# Shaping an antibody against a Haloferuviridae endonuclease

A leucine at the very end of the target sequence lay within the binding site, among residues from helices, strands and loops. The target was an endonuclease from unclassified Haloferuviridae, possibly a single domain, and the binder was an antibody Fv.

Target: MTDKANRVYHSWLQSLSQAGWNADKVDSIKFNHGSETAKHQHAKVATAHILRNAGYRIDTEVTHPERGEIDVIAIPTKESQEPFAVELETSPTPETTQDKLERYYDGTPFVECYVVNLSKVGTDVIEMRKDIQMQL

Starting binder: VH: QVHLEESGGGLVKPGGSLRLSCVASGFTFSDYWMSWIRQAPGKGLEWLSYINPDGSSISNADSMKGRFTISRDNARSSLYLQVHSLRVEDTAVYYCARSNDIFLAPRGAFDHWGQGTLVTVSS VL: QSALTQPPSASGTPGQRVTISCSGSSSNIAISNVHWYQQLPGTAPKLLIYSNNKRPSGVPDRFSGSRSGTSASLAISGLRSEDEADYYCAAWDQYLLLYVFGTGTKVTVL

Backbone model:
Amino acid sequence: MTDKANRVYHSWLQSLSQAGWNADKVDSIKFNHGSETAKHQHAKVATAHILRNAGYRIDTEVTHPERGEIDVIAIPTKESQEPFAVELETSPTPETTQDKLERYYDGTPFVECYVVNLSKVGTDVIEMRKDIQMQL
Amino acid sequence: QVHLEESGGGLVKPGGSLRLSCVASGFTFSDYWMSWIRQAPGKGLEWLSYINPDGSSISNADSMKGRFTISRDNARSSLYLQVHSLRVEDTAVYYCARSNDIFLAPRGAFDHWGQGTLVTVSS
Amino acid sequence: QSALTQPPSASGTPGQRVTISCSGSSSNIAISNVHWYQQLPGTAPKLLIYSNNKRPSGVPDRFSGSRSGTSASLAISGLRSEDEADYYCAAWDQYLLLYVFGTGTKVTVL
Repeated sequence: MTDKANRVYHSWLQSLSQAGWNADKVDSIKFNHGSETAKHQHAKVATAHILRNAGYRIDTEVTHPERGEIDVIAIPTKESQEPFAVELETSPTPETTQDKLERYYDGTPFVECYVVNLSKVGTDVIEMRKDIQMQL
Repeated sequence: QVHLEESGGGLVKPGGSLRLSCVASGFTFSDYWMSWIRQAPGKGLEWLSYINPDGSSISNADSMKGRFTISRDNARSSLYLQVHSLRVEDTAVYYCARSNDIFLAPRGAFDHWGQGTLVTVSS
Repeated sequence: QSALTQPPSASGTPGQRVTISCSGSSSNIAISNVHWYQQLPGTAPKLLIYSNNKRPSGVPDRFSGSRSGTSASLAISGLRSEDEADYYCAAWDQYLLLYVFGTGTKVTVL
């Protein structure tokens, strides 16, 4: 990663931390085995790979003491990019999706939160990646 | 300069088939989601299909229902729409369009459009 | 196919402000960015506003957009004769996995 890309990345990490998000300084994929299905874990990995291939750094299981936990965040490495979150939901409704989006935008640097509907995502690895790509 | 040029339209009888083509230049075609959109005479815009950069993910409008097939050939910088079992209501100008979001395309905007190619379905 | 609802027409005199509404749903406009296209007579559509309120290079600042709830709005301030065109909103529908255009609004300059 270039010096410029590194500065952009760390600037956004600082902004997220100042907004109360506990984001690691390491590009990582973390799991919550006790409360996370195998499909959700596989989808998290596929999402992370899609975002890394698009030039983002990622973090997962990103917590906020008052707001909760985000499945995946995309952290820019380019000045033209902005950070966003991805939530992986088994059966989201439009209403619950809108409530979650409002929760993440207020007082945060995130410009978007994409909710992936896992009920529209297959279990085969190749098909899963295609199905998630269509929702990002 | 980004340029998209459609071709392959024409007059066809009901039940006929056509292959529409869109040749791209002035950008790295293989980096972009591409789409077909049509417009019947005097009517609004109707989105038909998206295809991702490597062609592995496709989303189609219900109106296509297995009669239309989107594809791409990145080596030729070309997008295709194979249309079968044409009906009079398929009469329209067919547009090729590029999405402005290289990697997050379903939510993006179409920032460049071709001039369109007219398909007329008439007995 | 589903469509976002727009008024069929809008009009104004030169210099006036015209607004165009775009009505959708909780599965599209409420959770997806809204884009606007201008189609001059006899031409292909052109991107006018993207991501709710952003203008591509070359689009004058008298065009503005906004999104609130399940609705979006395009405003044209300082209306000019060259603004006479059809205008379409569009958004992705996350639950149907479809890109949806509005029904279109014909703007007439009186």

All structures and binding effects here were computed and would need experiments to confirm them. Numbering runs sequentially along each chain. Binder residues are marked heavy or light, and the rest belong to the target. Each variant was compared with its parent, the best design so far.

## Asparagine for heavy Phe103, phenylalanine for light Asn33

The first variant put asparagine in place of heavy Phe103 and phenylalanine in place of light Asn33. The old phenylalanine packed against Ala54 and hydrogen-bonded through its backbone to Gln133, while the old asparagine hydrogen-bonded to Glu112. With both installed, the binder was predicted to be inferior. No reliable pose emerged, and neither replacement could be blamed alone.

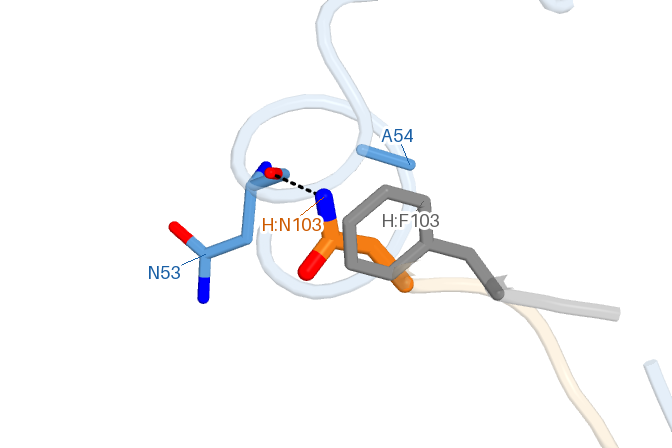
Asparagine in place of heavy Phe103, near Asn53 and Ala54, with the old side chain gray, the new one orange and target residues blue. Only one of the repeated predictions is pictured each time, with dashes for its possible hydrogen bonds; the description keeps to bonds found in a majority of the models.

## Serine for light Ile31

Serine went in place of light Ile31, which rested against the helical residues Thr97 and Leu101. This made a poorer predicted binder, with an uncertain pose. Small, polar serine probably could not cover that greasy surface.

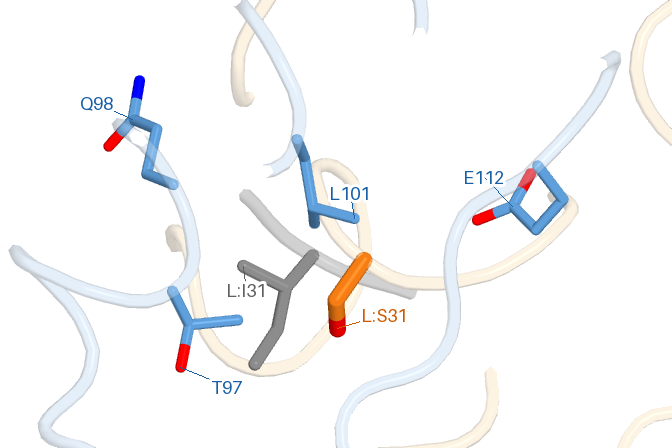
Serine in place of light Ile31, with Thr97, Gln98, Leu101 and Glu112.

## Tyrosine for heavy Leu104

Tyrosine was tried in place of heavy Leu104, a CDR-H3 residue lying against Phe84, Tyr114 and Leu136. Its computed effect was to reduce binding. The complex could not be modelled confidently, but a rigid ring with a hydroxyl may have fitted this hydrophobic patch badly.

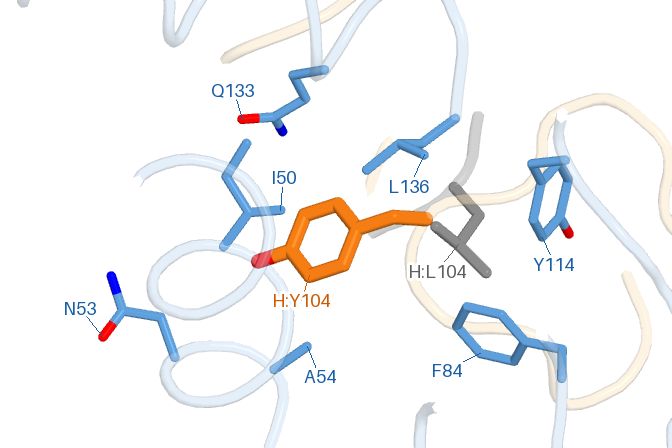
Tyrosine in place of heavy Leu104, with surroundings including Phe84, Tyr114 and Leu136.

## Glycine for heavy Arg107

Heavy Arg107 leaned on Tyr114. With glycine in its place, the binder was expected to be inferior, and its placement was unresolved. Losing the side chain presumably removed that packing and loosened the loop.

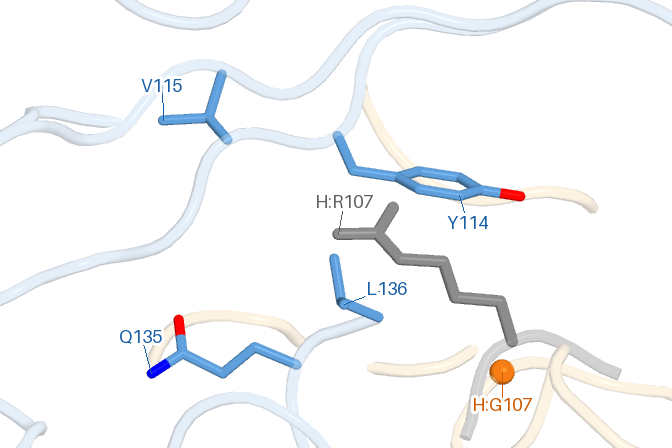
Glycine in place of heavy Arg107, laid onto the earlier design's pose near Tyr114, Val115, Gln135 and Leu136.

## Methionine for heavy Arg107

Methionine in place of heavy Arg107 offered Tyr114 a long, uncharged neighbour. Relative to the parent, it made a poorer predicted binder, again without a dependable pose. Length alone seemed insufficient, suggesting that arginine's charged, hydrogen-bonding tip mattered.

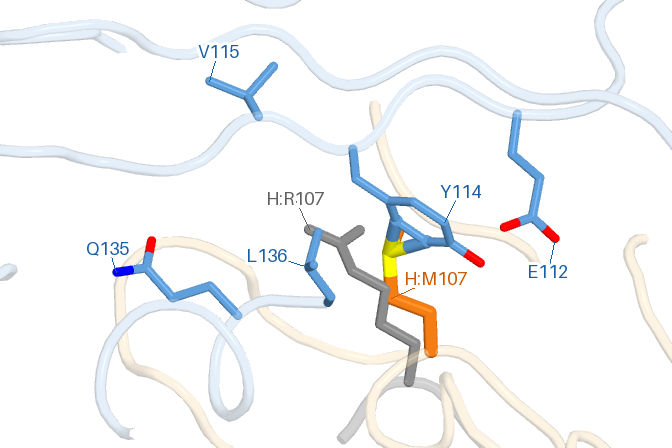
Methionine in place of heavy Arg107, with surroundings including Glu112 and Tyr114.

## Proline for heavy Phe103

Proline went in place of heavy Phe103, the partner of Ala54 and Gln133. This did essentially nothing to predicted binding, so the parent was retained. Proline still touched Ala54 but lost the backbone hydrogen bond, while heavy Arg107 gained a salt bridge to Glu112. The aromatic ring appeared dispensable.

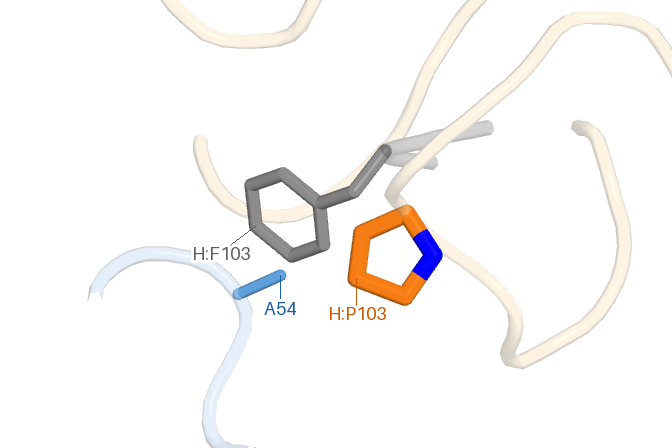
Proline in place of heavy Phe103, beside Ala54.

## Proline for heavy Ala105

Heavy Ala105 only grazed Leu136. With proline in its place, the binder was predicted to be superior and became the new parent.

The proline merely brushed Gln133, but other contacts shifted. Heavy Leu104 traded Phe84 and Tyr114 for Ala54, heavy Pro106 reached Leu136, and light Lys54 hydrogen-bonded to the Ser80 backbone, while heavy Ser56 eased away from Lys130. Proline restricts backbone rotation, so it may have held CDR-H3 in a more suitable shape.

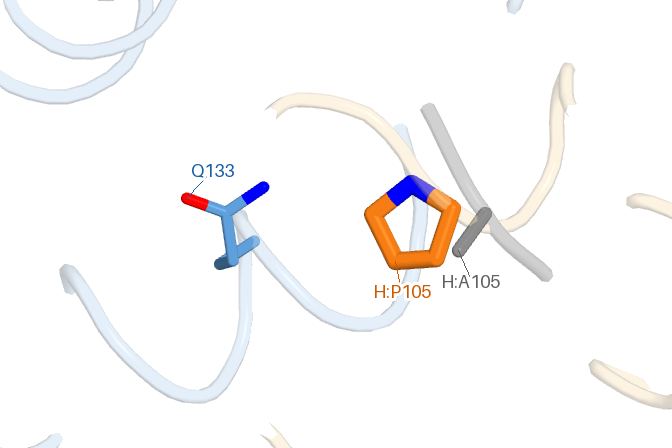
Proline in place of heavy Ala105, beside Gln133.

## Tyrosine for heavy Pro105

Tyrosine was then put in place of heavy Pro105, which had scant contact with Gln133. It made a far poorer predicted binder, with no trustworthy pose. Both alanine and proline had done better, suggesting little room for a large ring.

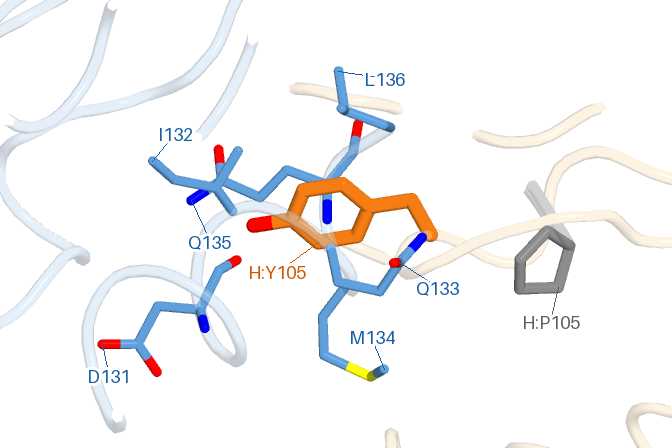
Tyrosine in place of heavy Pro105, laid onto the earlier design's pose beside Asp131 through Leu136.

## Serine for heavy Arg107, isoleucine for light Asn33

This variant carried serine in place of heavy Arg107 and isoleucine in place of light Asn33. In the parent, the arginine packed on Phe84 and Tyr114, hydrogen-bonded to the latter and formed a salt bridge with Glu112. The asparagine also hydrogen-bonded to Glu112.

The pair greatly reduced computed binding and left the pose in doubt. Stripping two polar partners from one glutamate was a plausible cause, though their shares could not be separated.

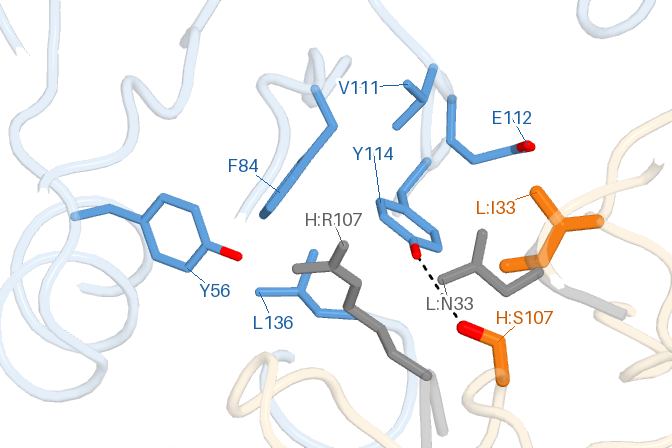
Serine in place of heavy Arg107 and isoleucine in place of light Asn33, with surroundings including Phe84, Glu112 and Tyr114.

## Proline for heavy Ser56, aspartate for heavy Phe103

Proline went in place of heavy Ser56, which scarcely reached Lys130, and aspartate in place of heavy Phe103, which contacted Asn53, Ala54 and Gln133. With both installed, the binder was predicted to be far inferior. No convincing complex was available to explain why, and either replacement could have contributed.

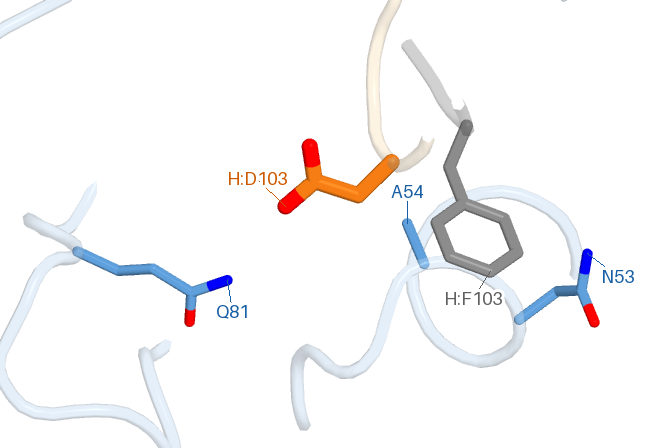
Aspartate in place of heavy Phe103, laid onto the earlier design's pose near Asn53, Ala54 and Gln81.

## Serine for heavy Leu104

Serine was tried in place of heavy Leu104, now resting on Ala54. It made a much poorer predicted binder that could not be placed reliably. Together with the tyrosine result, this suggested a need for a medium-sized, nonpolar side chain.

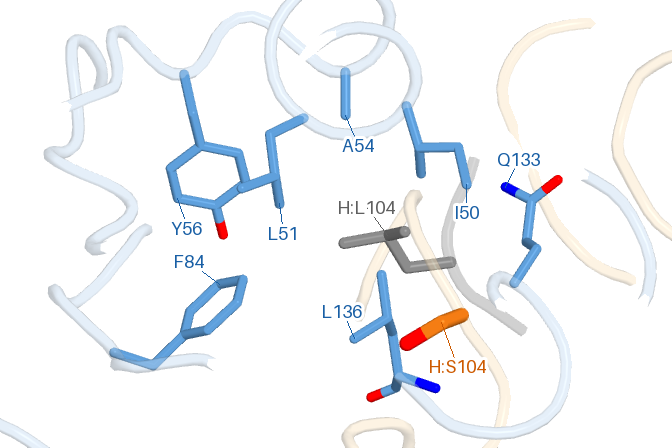
Serine in place of heavy Leu104, with surroundings including Leu51, Ala54, Phe84 and Leu136.

## Aspartate for heavy Phe103, arginine for light Ser32

Aspartate in place of heavy Phe103 was next combined with arginine in place of light Ser32. The phenylalanine contacted Asn53, Ala54 and Gln133, whereas the serine hardly touched Glu112. The pair greatly improved predicted binding, and both replacements were carried forward.

The aspartate kept the Ala54 contact and formed a salt bridge with Lys78. The arginine lay against Tyr114 and paired with Glu112. Elsewhere, heavy Leu104 gained Tyr56 and light Leu97 lost Lys120. Matching opposite charges probably helped, but the credit could not be divided. Aspartate's mixed history showed how little a double replacement says about either member.

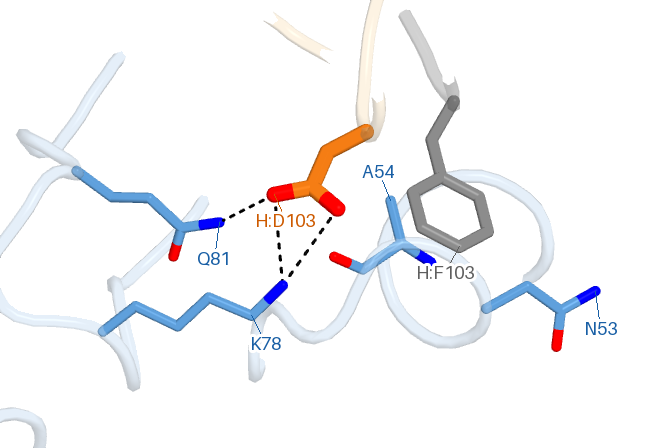
Aspartate in place of heavy Phe103, with Asn53, Ala54, Lys78 and Gln81.

## Threonine for heavy Pro106

Heavy Pro106 packed against the terminal Leu136. With threonine in its place, the binder was computed to be superior and became the parent.

Threonine packed on Gln135 and Leu136 and hydrogen-bonded to the Leu136 backbone through both its own backbone and its side chain. Proline has neither an amide hydrogen nor a hydroxyl, which likely explained the gain. Heavy Leu104 also reached Leu136, and backbone hydrogen bonds joined heavy Asp103 to Gln133 and light Ile31 to Tyr105.

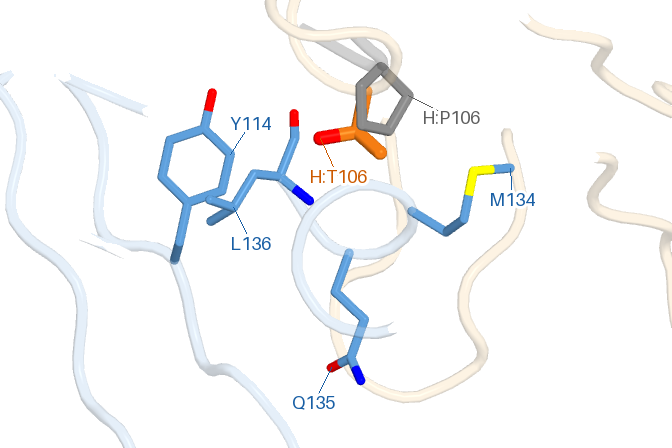
Threonine in place of heavy Pro106, with Tyr114, Met134, Gln135 and Leu136.

## Threonine for light Arg32

Threonine went in place of light Arg32, which formed a salt bridge with Glu112 and both packed against and hydrogen-bonded to Tyr114. This made a far poorer predicted binder, so arginine stayed.

Threonine kept only the Tyr114 packing. Heavy Arg107 gained contact with that ring, but light Ile31 lost Tyr105 and Cys113. This single replacement suggested that arginine's reach and charge anchored CDR-L1.

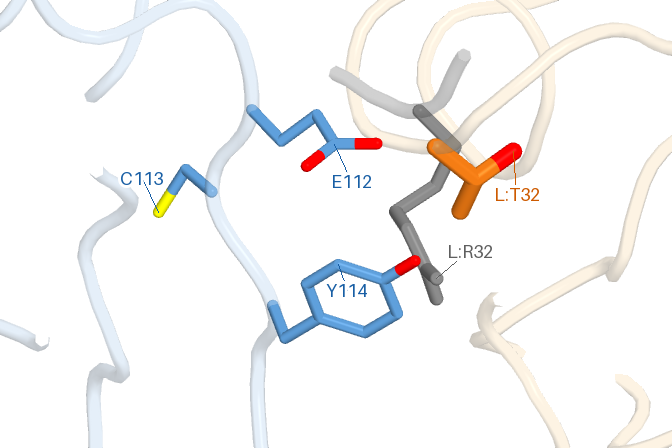
Threonine in place of light Arg32, with Glu112, Cys113 and Tyr114.

## The resulting design

The best design carried heavy Asp103, Pro105 and Thr106 with light Arg32. It was predicted to bind far better than the starting antibody, through a confidently modelled interface.

Final binder: VH: QVHLEESGGGLVKPGGSLRLSCVASGFTFSDYWMSWIRQAPGKGLEWLSYINPDGSSISNADSMKGRFTISRDNARSSLYLQVHSLRVEDTAVYYCARSNDIDLPTRGAFDHWGQGTLVTVSS VL: QSALTQPPSASGTPGQRVTISCSGSSSNIAIRNVHWYQQLPGTAPKLLIYSNNKRPSGVPDRFSGSRSGTSASLAISGLRSEDEADYYCAAWDQYLLLYVFGTGTKVTVL

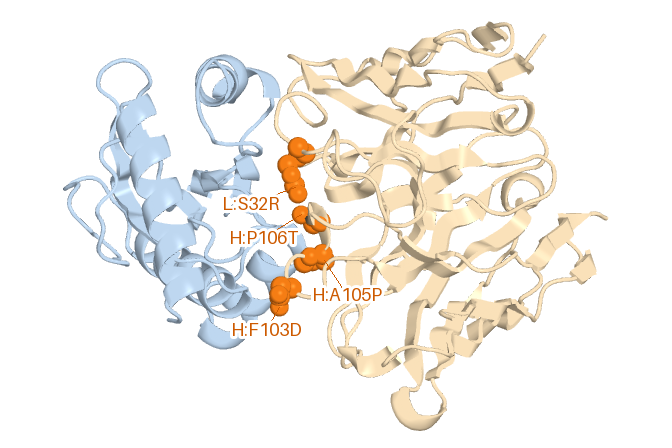
The whole final complex, with the target pale blue, the binder pale orange and the side chains that differ from the start as orange spheres.

## What the target wants

The predictions favored long, positive side chains around Glu112, namely light Arg32 and heavy Arg107. Light Asn33 lay alongside, though it was never replaced alone. They favored aliphatic residues at light Ile31, against Leu101 and Tyr105, and at heavy Leu104, among Leu51, Ala54, Phe84 and Leu136.

In CDR-H3, the models preferred proline at heavy 105 and a hydrogen-bond donor at heavy 106 facing the target's terminus. Heavy 103 accepted several chemistries, and its salt bridge to Lys78 was absent from the final model. Untested support came from heavy Trp33 on Gln133 and Met134, light Lys54 on Glu82, light Gln94 on Val115, and light Tyr95 on Pro92 through Pro94.

The predictions argued against removing either arginine, putting serine at light 31 or heavy 104, and introducing tyrosine at heavy 104 or 105.